# Fitting an antibody to a staphylococcal acetyltransferase

Our target is ribosomal-protein-serine N-acetyltransferase from Staphylococcus, possibly just one domain of it. The site combines a largely hydrophobic helix, a loop and a neighboring strand.

Here is the target: MIAYTKVLIKYVFEEFDINRVEIQMSTRNPKSRAIPERLGFTQEGVLRSNERLRGEFSDSYVYSLLRDEYEAVKEE

And here is our starting antibody Fv: VH: QVQLVQSGAEVKKPGSSVKVSCKASGYTFTDYSIHWVRQAPGQGLEWIGVIVPIVSLIAYNQKFKGRATITADKSTSTAYMELSSLRSEDTAVYYCARGGPGFLDGFADWDVWGQGTLVTVSS VL: QIQLTQSPSSLSASVGDRVTITCSASSSKYGIYWYQQKPGKAPKAWIYKNSNLYSGVPSRFSGSGSGTDYTLTISSLQPEDFATYYCQQEGSVAGTFGGGTKVEIK

Structure prediction before any mutation:
């Protein structure tokens, strides 16, 4: 999943005129935070009661990555 | 049968917001991307942004920075696009389209489109 | 800026004519996709990866080209082929589409 997401982020920044990419995920799956955190995303907050998962509302983390942050690390 | 069914047409005043829904059926929602595109009267197609539900990745065309919000509800297999601070030039048919399963090689492979949602912005 | 240039922007032809539409891409890295759109309808996926027809597309349609120059050809134009055709290149700026080619039947 991380390798897939890394290729997707590179594709989106290099082929599209965008400044910002977001990743959102349920707080009930904390292991998923590894993806944006390893990829250098910044946690911007938590959206309360943001999605229904199996009949139960859950909060979502919001992570973002900016173009200048992507450019600073892409040489690796 | 694979389908994307969009919400109905809307008439809006300048300065307001519109939220268009796109309900997917006939496939595993999280295995594909959903793109949003619009077409003003007599004009070509313009990309608004994408959501990739499996990782909840979202990206927008810079032209719509700050005005477009794309979300998805995995429990209902529905994607949403909200456009705020509407202007008359936002009058268009808005489409959702499914992007291909081989994301690396299939990003432009939009094999299934919604029927379109006409949004008219007038005072 | 990466752009797709379609030519011509419109054309008129008779039933039975051979019609060729061109799409010039700014990059040779990715394939070209073609969509057909009829008035009042959503675009339909028509040709993928330069030359492959989607299911249900009539065999009179073909796609060709490589590098930066691509064509969509209709070998014998039929009344139901009246539409606008758009090209798109995967990996182009923001999923950018060509400006479209409107095909009108005389």
């Amino acid at each position: 999943m991380i390798a897939y997401t890394k290729v997707l982020i590179k594709y989106v920044f290099e082929e599209f005129d965008i400044n910002r990419v977001e990743i959102q995920m349920s707080t009930r799956n904390p292991k998923s935070r590894a993806i944006p955190e390893r990829l250098g995303f910044t946690q911007e907050g938590v959206l309360r009661s943001n999605e229904r998962l199996r009949g139960e509302f859950s909060d979502s983390y919001v992570y973002s990555l900016l173009r200048d942050e992507y450019e600073a690390v892409k040489e690796e | 049968q694979v389908q994307l069914v969009q919400s109905g047409a809307e008439v809006k005043k300048p300065g307001s917001s519109v939220k268009v829904s796109c309900k997917a059926s006939g496939y595993t929602f999280t295995d594909y991307s959903i793109h949003w595109v619009r077409q003003a009267p007599g004009q070509g197609l313009e990309w608004i942004g994408v959501i990739v539900p499996i990782v909840s990745l979202i990206a927008y065309n810079q032209k719509f920075k700050g005005r477009a919000t794309i979300t998805a509800d995995k429990s209902t297999s529905t994607a949403y696009m909200e456009l705020s601070s509407l202007r008359s030039e936002d009058t268009a048919v808005y489409y959702c389209a499914r992007g291909g399963p081989g994301f690396l090689d299939g990003f432009a492979d939009w094999d299934v489109w919604g029927q379109g949602t006409l949004v008219t912005v007038s005072s | 800026q990466i752009q797709l240039t379609q030519s011509p922007s419109s054309l008129s032809a008779s039933v039975g004519d051979r019609v060729t539409i061109t799409c010039s891409a700014s990059s040779s890295k990715y394939g070209i996709y073609w969509y057909q759109q009829k008035p009042g309808k959503a675009p339909k996926a028509w040709i993928y990866k330069n030359s492959n027809l989607y299911s249900g597309v009539p065999s009179r349609f073909s796609g060709s080209g490589s590098g930066t120059d691509y064509t969509l050809t209709i070998s014998s134009l039929q009344p139901e082929d009246f539409a606008t055709y758009y090209c798109q290149q995967e990996g182009s700026v923001a999923g950018t589409f060509g400006g479209g080619t409107k095909v009108e039947i005389k």

The structures and binding outcomes we will discuss all come from computation, with nothing measured.

HC and LC mark the antibody's heavy and light chains, each numbered sequentially; residues without a chain label are the target's. At the start, CDR-H2 pairs with the strand at Glu22 and Gln24, CDR-H3 covers the helix, and CDR-L3 meets Tyr11 and Phe16. Each mutant is built on the best design so far, which we call the baseline.

## 1. HC Leu57→Tyr and HC Ala59→Val

HC Leu57→Tyr with HC Ala59→Val — predicted call: far worse. In CDR-H2, the leucine rests on Leu8 and Val21, while the alanine grazes Val12, Ile18 and Arg20. Larger side chains may crowd this patch, but the mutant cannot be placed reliably, so that remains a guess.

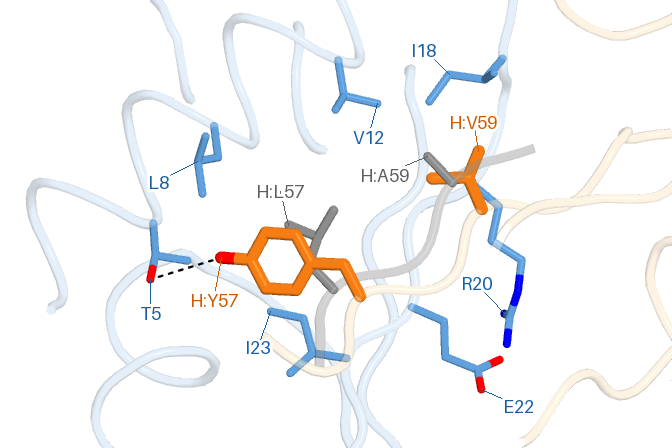
HC Leu57→Tyr and HC Ala59→Val near Leu8, Val12 and Ile18, with old side chains gray, new ones orange and target residues blue. Here and below, any dashes link polar atoms that lie close in one sampled model; the discussion ignores those that don't recur across predictions.

## 2. HC Ser56→Gly

Once HC Ser56→Gly is introduced, the predicted interaction strengthens greatly. Glycine gives up serine's side-chain hydrogen bond to Gln24 but keeps the bond between backbones, and framework HC Trp47 gains Ile18. Perhaps glycine lets CDR-H2 follow the strand with less strain. This becomes our baseline.

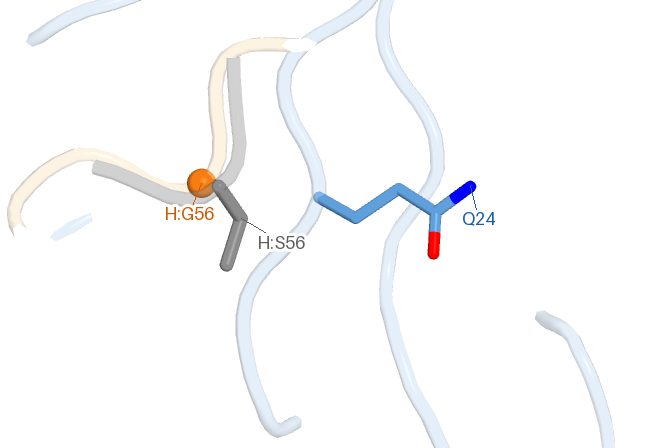
HC Ser56→Gly beside Gln24.

## 3. LC Ala94→Pro

We compare LC Ala94→Pro with the baseline, and its modelled binding is far worse. This CDR-L3 alanine lies against Phe16, whereas proline finds no lasting partner. HC Trp47 loses Phe16 too, although LC Lys29 gains a salt bridge to Glu15. The rigid ring may distort the loop.

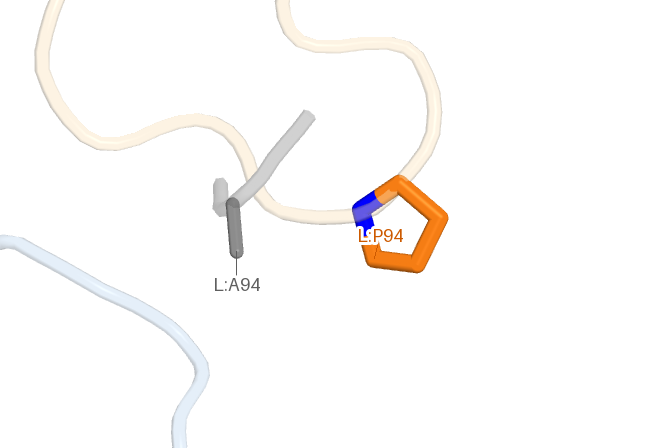
LC Ala94→Pro, with the old binder laid onto the new pose.

## 4. HC Val50→Ile and LC Val93→Gly

With HC Val50→Ile and LC Val93→Gly, the complex is predicted to be tighter than the baseline. The longer HC residue just reaches Tyr11. The LC valine skims Glu15, Phe16 and Asp17; glycine skims only Glu15. Other contacts disappear, so contacts alone do not explain the gain. We carry both replacements forward.

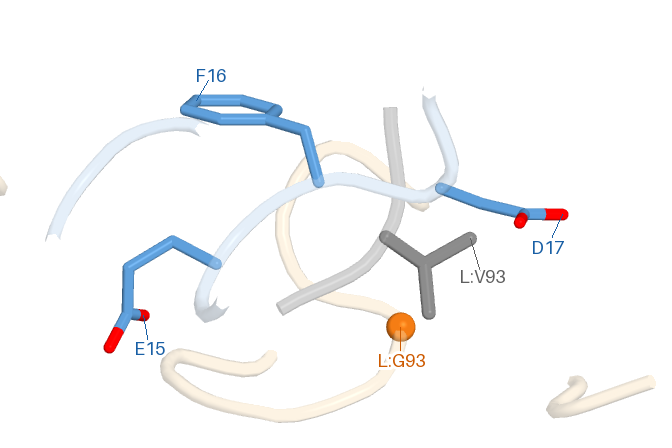
LC Val93→Gly beside Glu15, Phe16 and Asp17.

## 5. HC Gly106→Leu

HC Gly106→Leu within CDR-H3 is expected to disfavor binding. Glycine has no stable contact, and leucine only brushes Tyr4 and Leu8. HC Phe107 gains packing but loses its backbone hydrogen bond to Tyr11, as does LC Ala94 to Glu15. The added bulk may shift the fit.

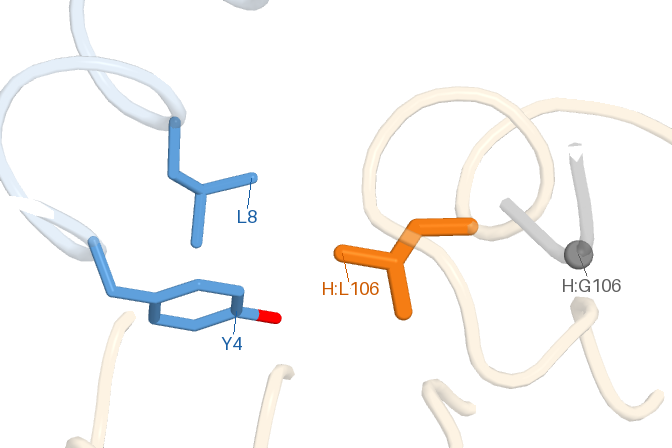
HC Gly106→Leu near Tyr4 and Leu8, with the old binder laid onto the new pose.

## 6. HC Ile54→Leu and LC Ala94→Gly

HC Ile54→Leu with LC Ala94→Gly — predicted call: better. Leucine, branching farther from the backbone, keeps Tyr4 and adds Met1. Glycine stops packing against Glu15 but retains their backbone bond. Elsewhere, HC His35 hydrogen-bonds to Tyr11, HC Ile50 meets Val12 and HC Leu57 meets Ile23. We cannot divide the credit, and both enter the baseline.

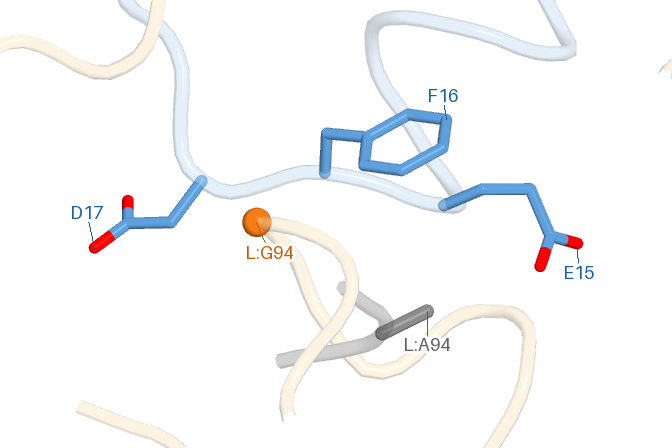
LC Ala94→Gly near Glu15, Phe16 and Asp17, with the old binder laid onto the new pose.

## 7. HC Val55→Tyr and HC Gly56→His

Once HC Val55→Tyr and HC Gly56→His are introduced, the modelled interaction weakens sharply. Tyrosine adds Thr5 and Leu8 to valine's Met1 contact, and histidine adds packing against Gln24. But HC Ile58 loses Gln24, and HC Pro101 loses Tyr4 and Val7. Local gains apparently displace contacts elsewhere.

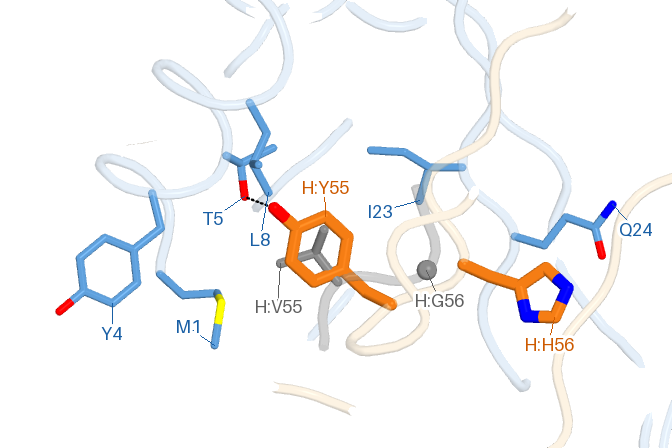
HC Val55→Tyr and HC Gly56→His among Met1, Thr5, Leu8 and Gln24.

## 8. HC Phe103→His and LC Gly94→Pro

We set HC Phe103→His with LC Gly94→Pro against the baseline, and predicted binding is worse. The more polar histidine loses phenylalanine's hold on Met1 and Tyr4. Proline, which has no amide hydrogen to donate, trades the Glu15 backbone bond for packing against Phe16 and Asp17. Either replacement could be responsible.

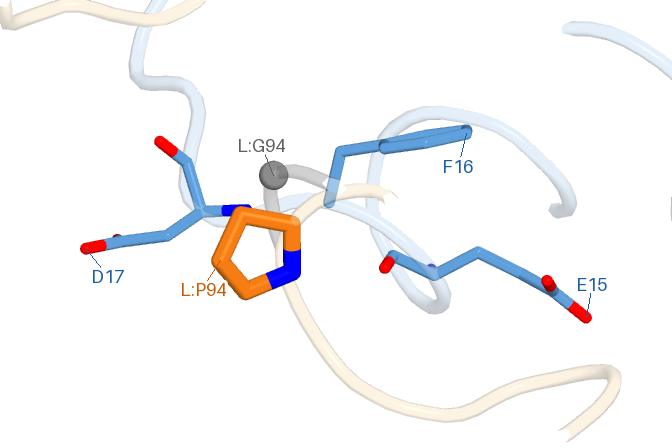
LC Gly94→Pro beside Glu15, Phe16 and Asp17.

## 9. HC Gly56→Ser and LC Gly94→Leu

With HC Gly56→Ser and LC Gly94→Leu, the computed complex is much looser than the baseline. Serine keeps the Gln24 backbone bond but reverses an earlier improvement. Leucine leans on Glu15 and Phe16 in place of glycine's backbone bond, and HC His35 loses its bond to Tyr11. Both positions plausibly prefer glycine.

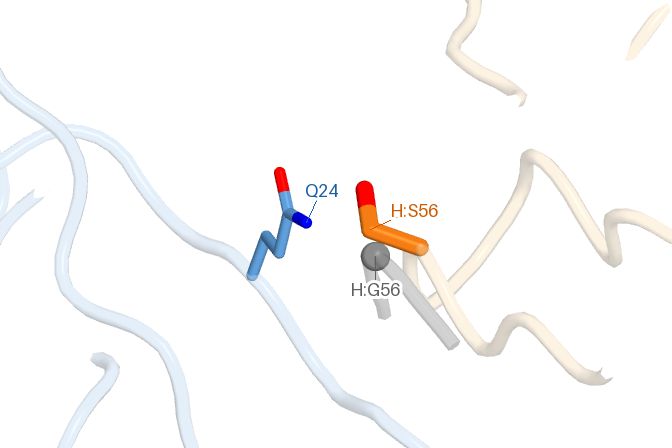
HC Gly56→Ser beside Gln24.

## 10. HC Phe107→Leu and LC Glu90→Gln

HC Phe107→Leu and LC Glu90→Gln, within the two CDR3 loops, have a roughly neutral influence on predicted binding. Leucine loses the aromatic contact with Tyr11, and glutamine loses a faint one with Glu15. The bond from LC Gly94 to Glu15 also goes, so it seems dispensable here. Removing a negative charge near Glu15 might offset these losses. The baseline stays.

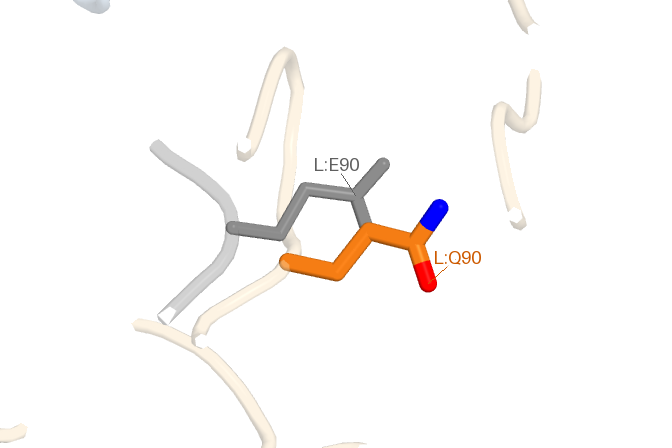
LC Glu90→Gln, with the old binder laid onto the new pose.

## 11. HC Leu57→Ile and LC Gly91→Ala

HC Leu57→Ile with LC Gly91→Ala — predicted call: far worse. Isoleucine keeps Ile23 but swaps Val21 for Leu8, while HC Val52 loses Leu8. Alanine forfeits glycine's backbone bond to Glu15. A moved branch, an added methyl or both seem enough to upset the fit.

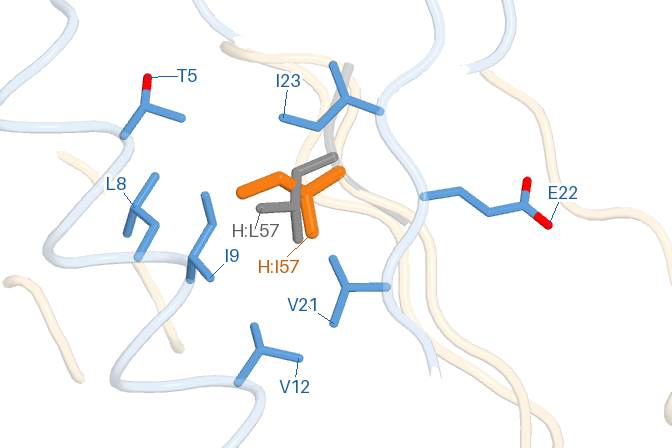
HC Leu57→Ile among Leu8, Val21 and Ile23.

## 12. HC Gly56→Ser and LC Glu90→Pro

Once HC Gly56→Ser and LC Glu90→Pro are introduced, the predicted interaction weakens. Serine recovers its extra hydrogen bond to Gln24, which again appears a poor substitute for glycine's flexibility. Proline grazes Phe16 as well as Glu15, and LC Gly94 loses its Glu15 bond. We cannot separate the two effects.

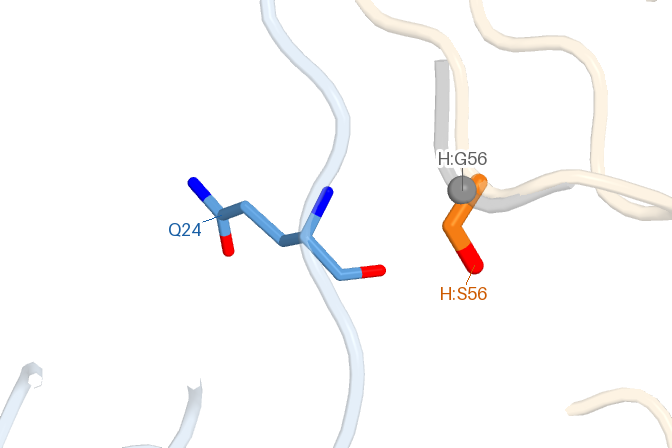
HC Gly56→Ser next to Gln24.

## 13. LC Gly95→Leu

We weigh LC Gly95→Leu against the baseline, and its computed binding is far worse. Glycine only skirts Glu15 and Phe16, whereas leucine presses against Phe16. CDR-H3 gains some helix contacts, but HC His35 loses Tyr11 and Phe16, and HC Trp47 loses Ile18. Leucine probably wedges the target away from them.

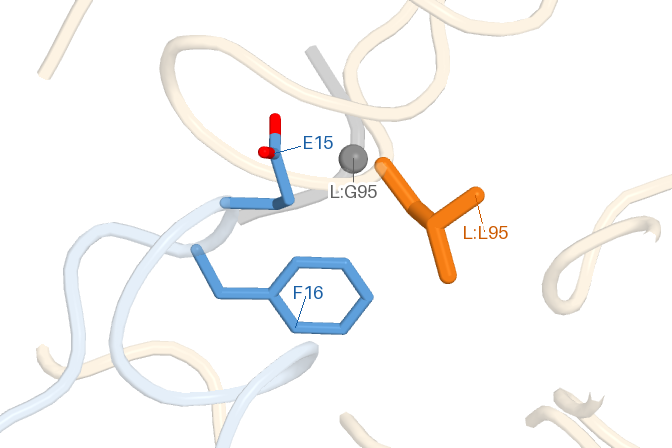
LC Gly95→Leu beside Glu15 and Phe16.

## 14. HC Ala59→Glu

With HC Ala59→Glu, the complex is predicted to hold far less tightly than the baseline. Alanine lightly touches Ile18, Arg20 and Val21, and the mutant yields no trustworthy arrangement. Despite the nearby arginine, there may be too little room for glutamate, which would also fit the earlier valine mutant.

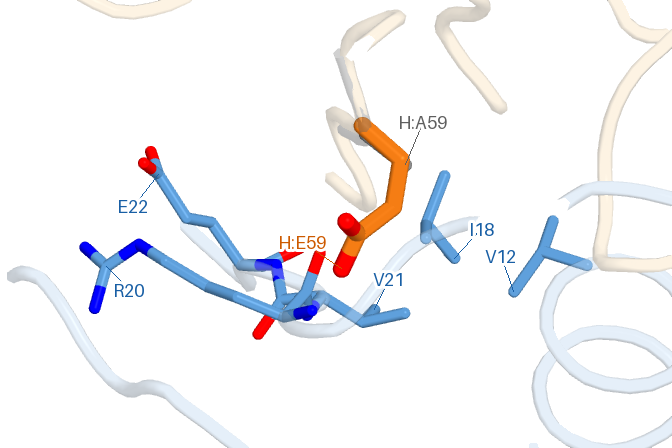
HC Ala59→Glu near Ile18, Arg20 and Val21, with the mutant laid onto the earlier design's pose.

## 15. HC Pro101→Leu and LC Gly91→Glu

HC Pro101→Leu and LC Gly91→Glu within the CDR3 loops are expected to disfavor binding. Proline nestles against Val7 and Tyr11 and bonds through its backbone to Tyr4; leucine merely grazes Tyr4 and Leu8. Glutamate loses glycine's Glu15 bond and sits near Glu14 and Glu15, where like charges may repel.

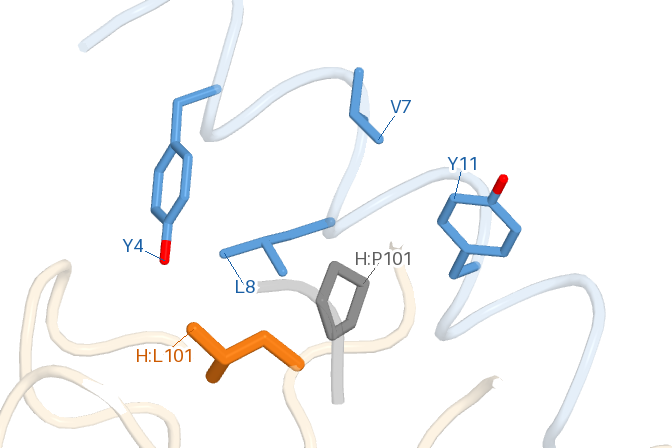
HC Pro101→Leu among Tyr4, Val7, Leu8 and Tyr11.

## 16. HC Gly100→Phe and HC Trp110→Leu

HC Gly100→Phe with HC Trp110→Leu — predicted call: worse. Phenylalanine, like glycine, hardly reaches Tyr11, while leucine loses tryptophan's contact with Phe16. The bond from HC His35 to Tyr11 also disappears. The pair seems to add idle bulk to CDR-H3 while removing useful aromatic surface.

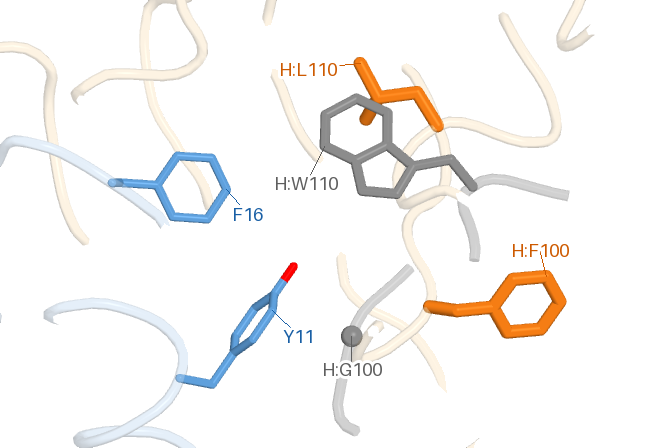
HC Gly100→Phe and HC Trp110→Leu beside Tyr11 and Phe16.

## What this target wants

Mutant 6 is our best design, with far better predicted binding than the start. It carries HC Val50→Ile, HC Ile54→Leu, HC Ser56→Gly, LC Val93→Gly and LC Ala94→Gly.

Here is its sequence: VH: QVQLVQSGAEVKKPGSSVKVSCKASGYTFTDYSIHWVRQAPGQGLEWIGIIVPLVGLIAYNQKFKGRATITADKSTSTAYMELSSLRSEDTAVYYCARGGPGFLDGFADWDVWGQGTLVTVSS VL: QIQLTQSPSSLSASVGDRVTITCSASSSKYGIYWYQQKPGKAPKAWIYKNSNLYSGVPSRFSGSGSGTDYTLTISSLQPEDFATYYCQQEGSGGGTFGGGTKVEIK

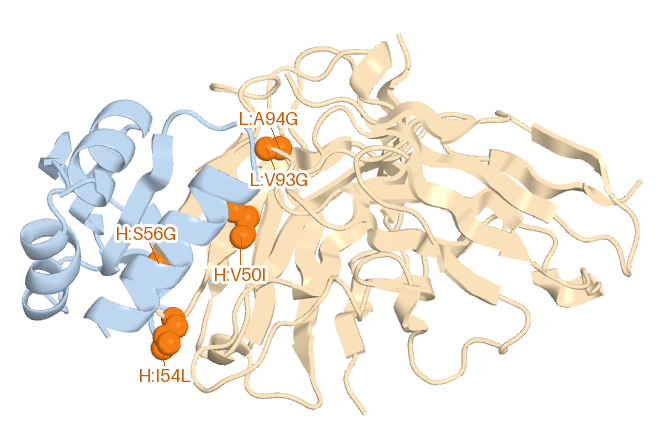
The whole final complex, with the target pale blue, the binder pale orange and side chains that differ from the start as orange spheres.

So what do the predictions favor? Over the helix and Met1, they favor hydrophobic cover from HC Ile50, Val52, Leu54, Val55, Pro101 and Phe103, with HC His35 hydrogen-bonding to Tyr11. Around Phe16, they favor the rings of HC His35, Trp47 and Trp110. Along the strand, HC Gly56 and HC Ile58 pair with the target's backbone, while HC Leu57 covers Val21 and Ile23. Near Glu15 and Asp17, they favor a glycine-rich CDR-L3, bonding through the backbone at LC 91, 93 and 94.

Many of these preferences rest on paired replacements. The clearest, from single ones, are to keep glycine at HC 56, HC 106 and LC 95, and to avoid glutamate at HC 59 and proline at LC 94. In these predictions, leaving room for a close backbone approach usually serves better than adding a bulky side chain.